Minibinder design against holo-[acyl-carrier-protein] synthase

The target is holo-[acyl-carrier-protein] synthase from Mycobacteriales.

Target sequence: MNRVGIDIAEVARVEESLALFGPRFTTRVFTSREIDDCAGDARRLTARWAAKEAAVKALRLGPDVPTPPREAEVVGTPHGPELRLHGGLAAHARRQGWIRAELSLTHTDASAAAVVLAELAEPDPGR

Starting binder sequence: EIEFKGYKAQQRLEKFGNFGIFFLVLRDKNGNVIFEKDFEFVNFNEKEKKKKEKELKKKLEKVLPDNEELISAILAEFESLVQ

Here is the predicted structure of the unmutated complex.
């Protein structure tokens, strides 16, 4: 069974938050690793924002479940960006039977998009 | 953005699923930052909104003791953002 989440975000909105609030904005939304990986590039930060939104959409959580953005971390690897869930979001994914999650990111000068594809274990029939 | 008697207040709410992050910066007539506030809504519900509004009002009253009109304008925008 698979679940999918997708999001598109506007670079200009992230640029505005960066200009108005600087590190107060970035440290609340992104992990220190994400900030370092993006090296100040608003397009790359916007892609991480879209990835966090896509991950939350794929989790299909109820309206009262907290969704802290830093719990959906994007980590750069030699094989491309990877999604790492932490804390409450990781616990929800585990309870739902998430085996793995794939992440793809892209951006232009104006927009960034992310897709998360999760593979879930099938429920044990009658067990 | 609110401008009032030379003061400038800029507010943003960043929503992320059921999570919210609020930012405020207040500048005087010379552009100097005189107040900054940011906080999180762990659950984006009416109880948390009212609690944070009360806390924000108290902080603003300390920084702007003679500016009730500006404080009211900031709080009105806050309520609109968190709706």
């Amino acid at each position: 069974m698979n679940r999918v989440g997708i999001d598109i975000a506007e670079v200009a909105r992230v640029e505005e938050s960066l200009a108005l609030f600087g590190p107060r904005f970035t440290t609340r939304v992104f992990t220190s690793r994400e900030i370092d990986d993006c090296a100040g590039d608003a397009r790359r930060l916007t892609a991480r924002w879209a990835a966090k939104e896509a991950a939350v959409k794929a989790l299909r959580l109820g309206p009262d479940v907290p969704t802290p953005p830093r719990e959906a971390e994007v980590v750069g690897t030699p094989h491309g960006p990877e999604l790492r869930l932490h804390g409450g979001l990781a616990a929800h994914a585990r309870r739902q039977g998430w085996i793995r999650a794939e992440l793809s990111l892209t951006h232009t000068d104006a927009s960034a998009a992310a897709v998360v594809l999760a593979e879930l274990a099938e429920p044990d029939p009658g067990r | 953005e609110i401008e009032f008697k030379g003061y400038k207040a800029q507010q943003r709410l960043e929503k992320f699923g059921n999570f919210g992050i609020f930012f405020l910066v207040l500048r005087d007539k010379n552009g100097n930052v005189i107040f900054e506030k940011d906080f999180e809504f762990v659950n984006f519900n009416e109880k948390e909104k009212k609690k944070k509004e009360k806390e924000l009002k108290k902080k603003l009253e300390k920084v702007l003791p003679d500016n009730e009109e500006l404080i009211s304008a900031i709080l009105a925008e806050f309520e609109s953002l968190v709706q």

Every structure and effect described here comes from comparing computed models, and none has been measured.

1. The starting design is the first reference, and it receives E14D+G17A. Binder Glu14 hydrogen-bonds to target Ser17 and lies against Phe25 and Trp49, while binder Gly17, in a loop, only grazes the target. Predicted affinity is lower. Asp14 keeps the hydrogen bond and forms a salt bridge with target Arg13 but leaves the aromatic rings. Ala17 gains contacts, yet its neighbours lose backbone hydrogen bonds to target Thr67. Either loss could be responsible, and neither mutation is kept.

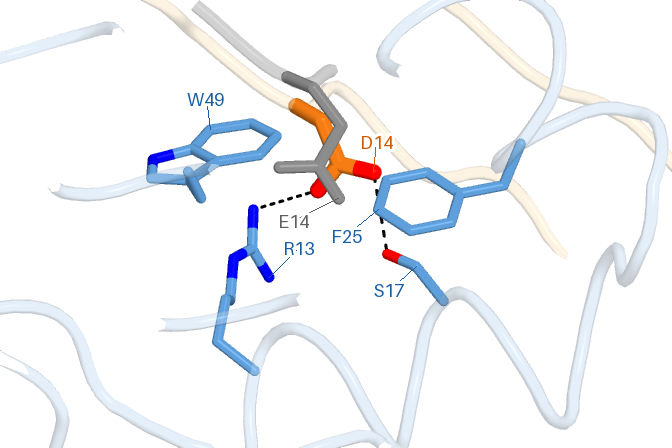
E14D with target Arg13, Ser17, Phe25 and Trp49, showing the old side chain in gray, the new in orange and target residues in blue. Only one of the repeated predictions is pictured each time, with dashes for its possible hydrogen bonds; the text counts only contacts that most of the models share.

2. K37A+D38S alters binder strand 4, where the Lys37 backbone hydrogen-bonds to target Arg24 and Asp38 forms salt bridges with target Arg24 and Arg28. The pair is expected to reduce affinity and is dropped. Ala37 makes no lasting contact, and Ser38 hydrogen-bonds only to Arg28. A neutral hydroxyl is probably a poor substitute for a carboxylate between these arginines.

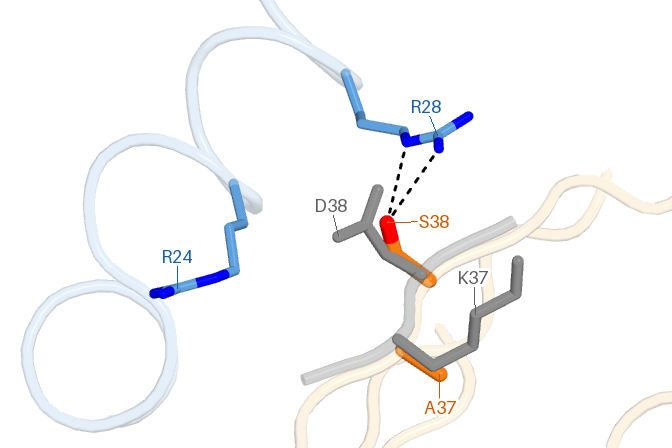
K37A+D38S with target Arg24 and Arg28.

3. V42P replaces a strand 4 valine that rests on target Pro66. Predicted affinity is higher, and this design becomes the reference. Pro42 meets the same proline, and binder Asp38 now also lies against target Arg24. The contacts explain little, although proline may help by restraining the backbone.

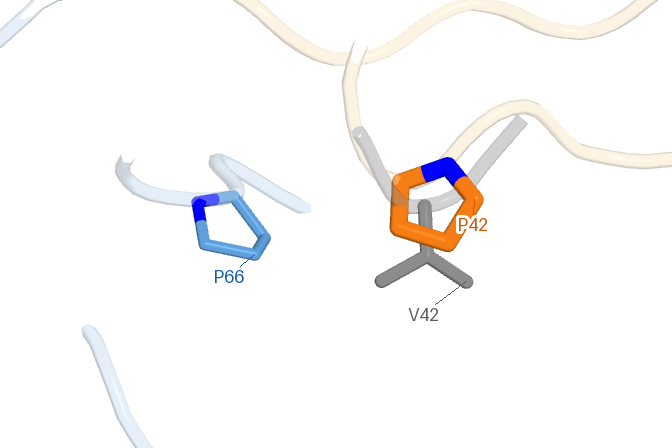
V42P beside target Pro66.

4. The next step is Q10H+E14W+F19S+N43Y. Binder Gln10 touches target Leu20, and Glu14 meets target Arg13, Ser17, Phe25 and Trp49. Binder Phe19 covers the target loop from Thr67 to Pro69, while Asn43 brushes target Asp64. Together the mutations are expected to enhance affinity, and all are carried forward. Trp14 gives up the salt bridge to Arg13 but spreads over the glutamate's partners and target Val14, still hydrogen-bonding to Ser17. Ser19 trades nonpolar contact for further hydrogen bonding to Thr67, His10 stays on Leu20, and Tyr43 has no settled partner. Burying the indole plausibly helps, but its share cannot be separated.

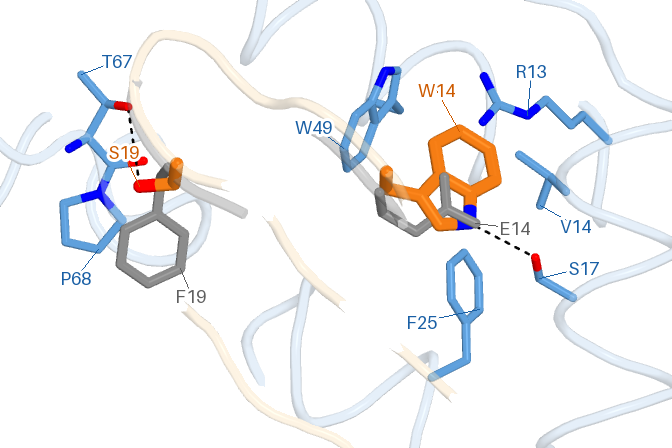
E14W+F19S with target Arg13, Val14, Ser17, Phe25, Trp49, Thr67 and Pro68.

5. In R12V+E36A, binder Arg12 starts out paired with target Glu16 and stretched across Leu20 and Phe21, while binder Glu36 pairs with target Arg24. Predicted affinity is essentially unchanged, so the reference stands. Both salt bridges disappear, leaving Val12 against Phe21 and Ala36 against Arg24. These ion pairs may contribute little overall, as is common where water competes for the charges.

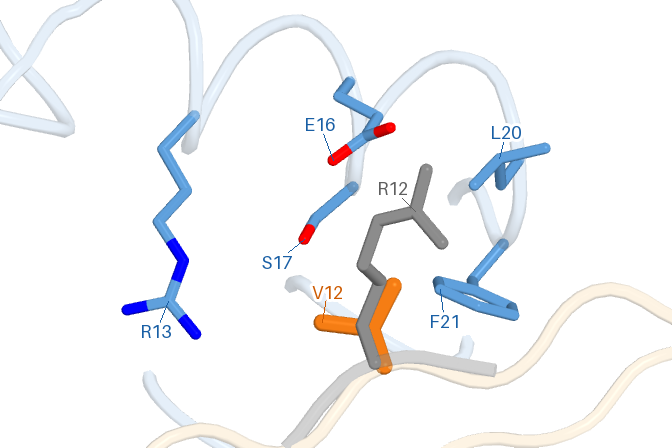
R12V with target Arg13, Glu16, Ser17, Leu20 and Phe21.

6. R12D+E40L changes the same arginine, the partner of target Glu16, along with binder Glu40, which touches target Pro68. The result is a lower predicted affinity, and the reference is retained. Leu40 still touches Pro68. Asp12 keeps target Phe21 and pairs with Arg13, but it also lies near Glu16, where repulsion between carboxylates may outweigh the new salt bridge.

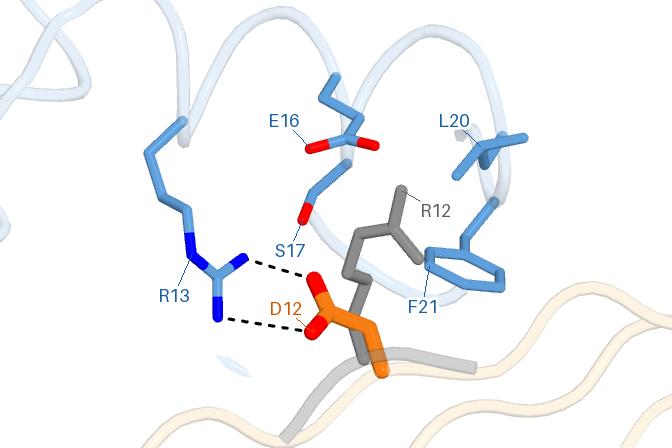
R12D with target Arg13, Glu16, Ser17, Leu20 and Phe21.

7. F16H exchanges a strand 2 ring lodged among target Trp49, Lys52, Glu53, Val56 and the stretch from Thr67 to Pro69. Affinity is expected to stay about the same, and the mutation is not adopted. His16 keeps these neighbours except Pro68 and hydrogen-bonds to Glu53. That bond may just repay the cost of burying a more polar ring.

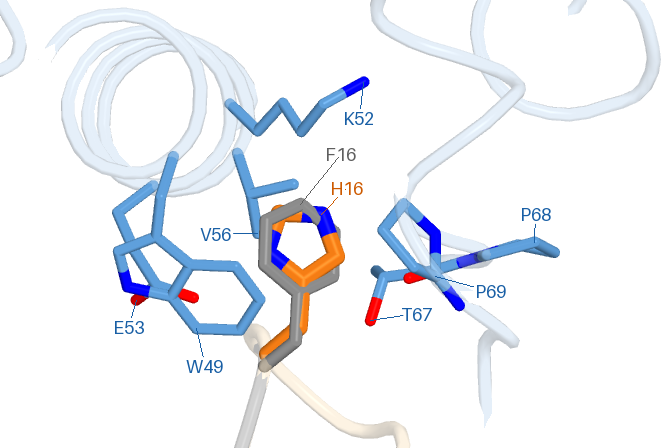
F16H among target Trp49, Lys52, Glu53, Val56 and Thr67 to Pro69.

8. V25W enlarges a strand 3 residue that sits against target Phe21. Predicted affinity is much lower, and valine stays. Trp25 still touches Phe21, and the backbones of binder Leu24 and Lys37 gain hydrogen bonds to target Arg24. The contacts do not account for the drop, though the indole may be too bulky to fit without strain.

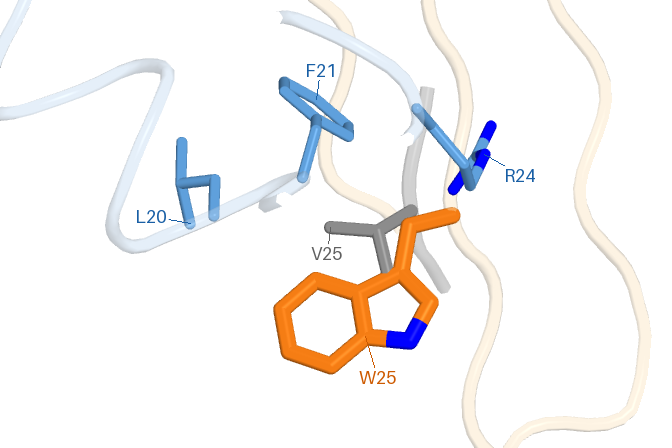
V25W with target Leu20, Phe21 and Arg24.

9. L13V shortens a strand 2 residue whose backbone hydrogen-bonds to target Arg13. The step leaves predicted affinity about level and the reference in place. Val13 makes the same bond, as suits a contact that does not involve the side chain.

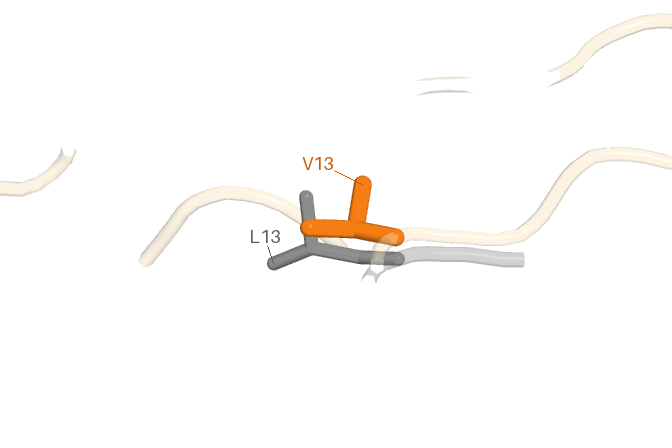
L13V on the binder, with no target residue near enough to draw.

10. Y7K+W14E+K37A+D38S spans binder strands 2 and 4. Tyr7 has no regular partner, Trp14 covers the patch around target Phe25 and Trp49, Lys37 skims target Arg24, and Asp38 bridges target Arg24 and Arg28. This combination is expected to reduce affinity sharply and is discarded. Lys7 and Ala37 have no lasting contacts. Glu14 pairs with target Arg13 and keeps Trp49 but loses Val14, Ser17 and Phe25, while Ser38 again bonds only to Arg28. The loss of nonpolar surface probably compounds the loss of the aspartate's salt bridges.

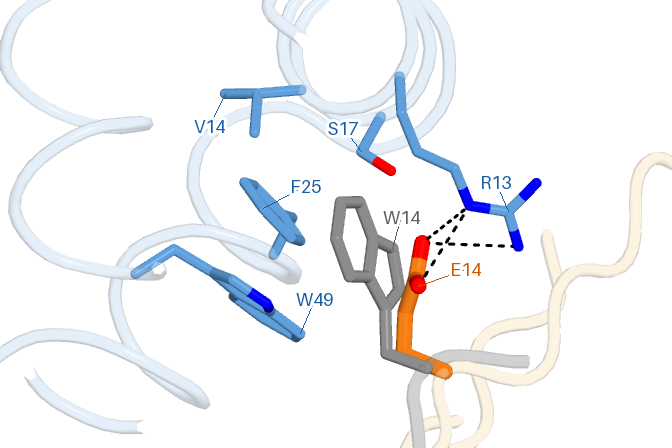
W14E with target Arg13, Val14, Ser17, Phe25 and Trp49.

11. R12L+K15I+D38N+E40Q replaces charged binder residues with neutral ones. Arg12 pairs with target Glu16 and Asp38 with target Arg24 and Arg28, whereas Lys15 and Glu40 lie by target Trp49 and Pro68, respectively. Predicted affinity is far lower, and the reference holds. Leu12 touches target Glu16 and Phe21, Ile15 and Gln40 make only glancing contact, and Asn38 hydrogen-bonds to Arg28 with no salt bridge. Since Arg12 could be replaced in step 5, the lost charge at position 38 is the leading suspect, though it is not tested alone.

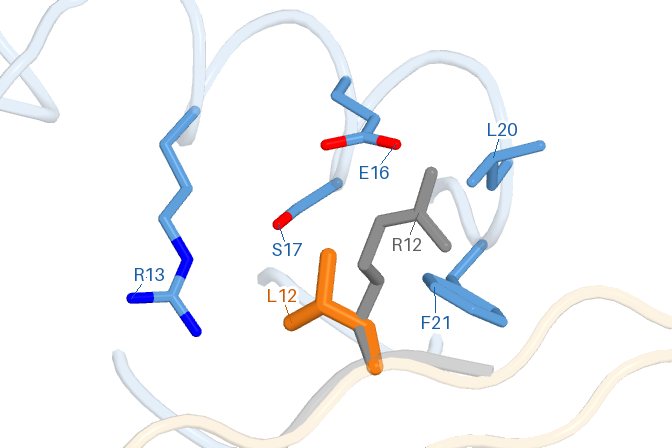
R12L with target Arg13, Glu16, Ser17, Leu20 and Phe21.

12. F16L+S19D flanks the binder loop between strands 2 and 3. Phe16 occupies the site between target Trp49 and Pro69, and Ser19 hydrogen-bonds to target Thr67. Predicted affinity is higher, making this the new reference. Leu16 holds most of the site, without the ring's packing against target Thr67 and Pro68. Asp19 preserves the hydrogen bonds and also lies against target Pro66 and Thr67. A closer fit along this target loop may explain the gain, to which either mutation could contribute.

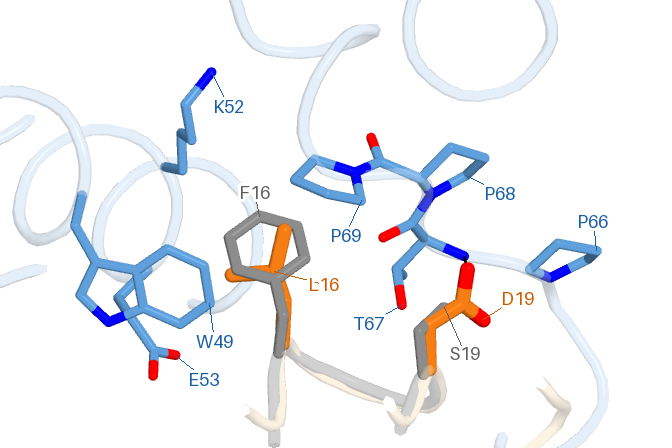
F16L+S19D with target Trp49, Lys52, Glu53 and Pro66 to Pro69.

13. W14E+L16F restores starting residues in place of binder Trp14 and Leu16, both of which touch target Trp49. The reversion is expected to reduce affinity and is not kept. Phe16 retains the leucine's partners, although binder Asp19 loses a hydrogen bond to target Thr67. Glu14 pairs with target Arg13 but gives up Val14, Ser17 and Phe25. As in step 10, that salt bridge seems unable to replace the indole's broad contact.

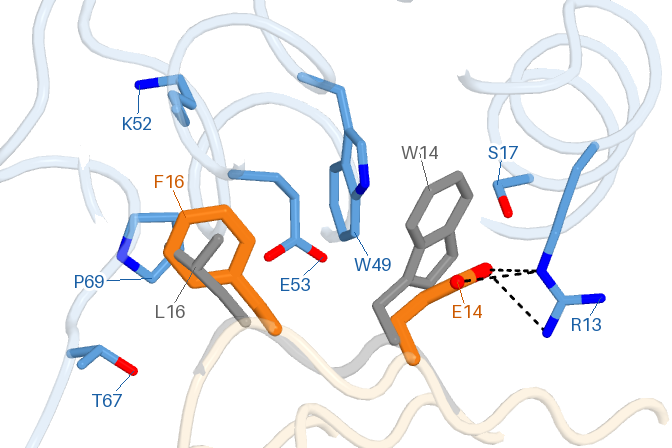
W14E+L16F with target Arg13, Ser17, Trp49, Lys52, Glu53, Thr67 and Pro69.

14. R12K+F23Y+V25Y+E40K centres on target Phe21, which binder Arg12, Phe23 and Val25 all touch. Phe23 also meets target Arg24, Phe25 and Arg28, while binder Glu40 is peripheral. A much lower predicted affinity leaves the reference unchanged. Lys12 keeps the salt bridge to target Glu16 but loses Leu20, Tyr23 loses target Phe25, and Lys40 finds no stable partner. Tyr25 reaches target Arg24 and the Leu20 backbone, while binder His10 and Trp14 shift toward Phe21. Extra bulk may be displacing the sheet, which would agree with step 8.

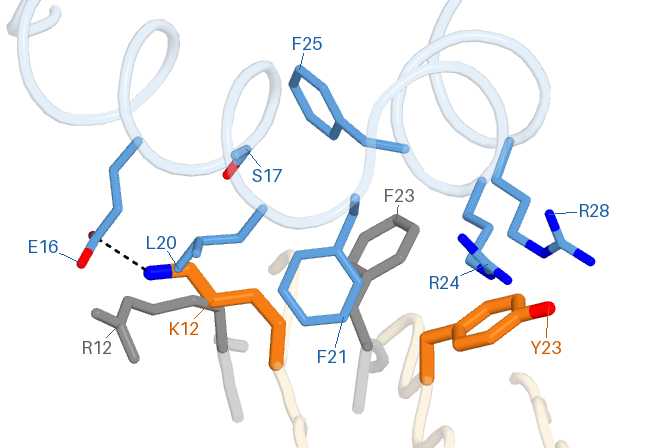
R12K+F23Y with target Glu16, Leu20, Phe21, Arg24, Phe25 and Arg28.

15. In W14I+D19S+E36A+E79A, binder Trp14 initially reaches from target Arg13 to Trp49, Asp19 holds target Pro66 and Thr67, and Glu36 pairs with target Arg24. Glu79, in binder helix 2, has no persistent contact. Predicted affinity is lower, and the set is dropped. Ile14 reaches only target Phe25 and Trp49, Ser19 loses Pro66, Ala36 loses the salt bridge, and Ala79 remains unengaged. Hydrophobicity without the indole's reach may be insufficient at position 14, although the other mutations could share the cost.

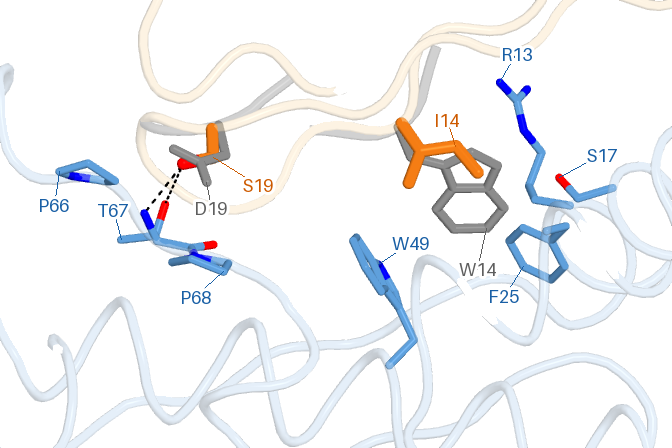
W14I+D19S with target Arg13, Ser17, Phe25, Trp49 and Pro66 to Pro68.

16. H10F+L24N changes binder His10, which rests on target Leu20, and binder Leu24, which only brushes target Phe21. These mutations are expected to reduce affinity and are set aside. Phe10 stays on Leu20, and the Asn24 backbone hydrogen-bonds to target Arg24. The contacts offer no clear cause, but asparagine may support the strand less well than leucine.

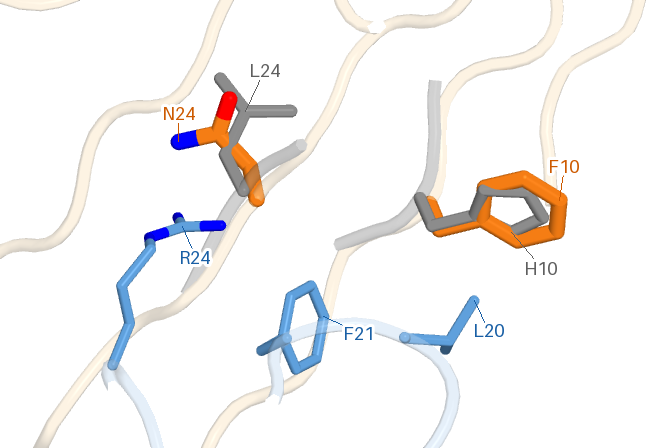
H10F+L24N with target Leu20, Phe21 and Arg24.

The best design is the reference from step 12, which carries Q10H+E14W+F16L+F19D+V42P+N43Y. Its predicted affinity is much higher than that of the start, and its interface is modelled with confidence.

Final binder sequence: EIEFKGYKAHQRLWKLGNDGIFFLVLRDKNGNVIFEKDFEFPYFNEKEKKKKEKELKKKLEKVLPDNEELISAILAEFESLVQ

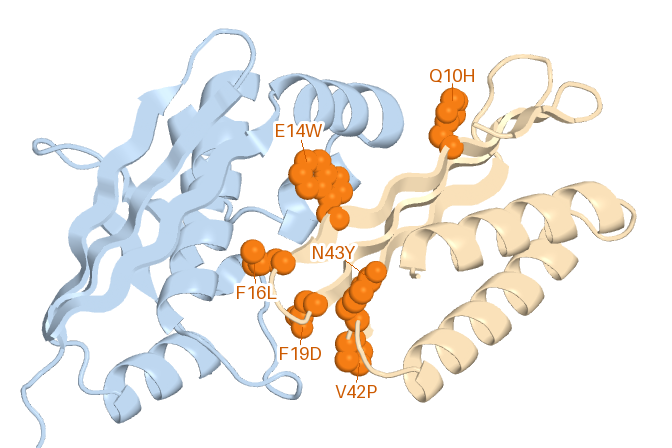
The final complex, with the target in pale blue, the binder in pale orange and side chains that differ from the start as orange spheres.

The predictions favor a binder sheet that covers the target's nonpolar helical surface, with polar anchors alongside. On strand 2, they favor tryptophan at position 14, spanning target Arg13, Val14, Ser17, Phe25 and Trp49. Position 16 takes leucine or a ring between target Trp49 and Pro69, and does best as leucine together with Asp19, which joins binder Asn18 in hydrogen-bonding to the target loop around Thr67. Binder Ile21, Phe23 and a compact Val25 line the surface around target Phe21 and Arg28, Asp38 supplies a negative charge for target Arg24 and Arg28, and proline is preferred to valine at position 42.

The binder's side chain at position 13 and the salt bridges of Arg12 and Glu36 appear more negotiable. The changes to avoid are a large aromatic residue at 25, a smaller or acidic residue at 14, a neutral residue at 38 and an acid at 12 beside target Glu16. Of these, only the warning at position 25 rests on an isolated mutation, and the others are inferred from combinations.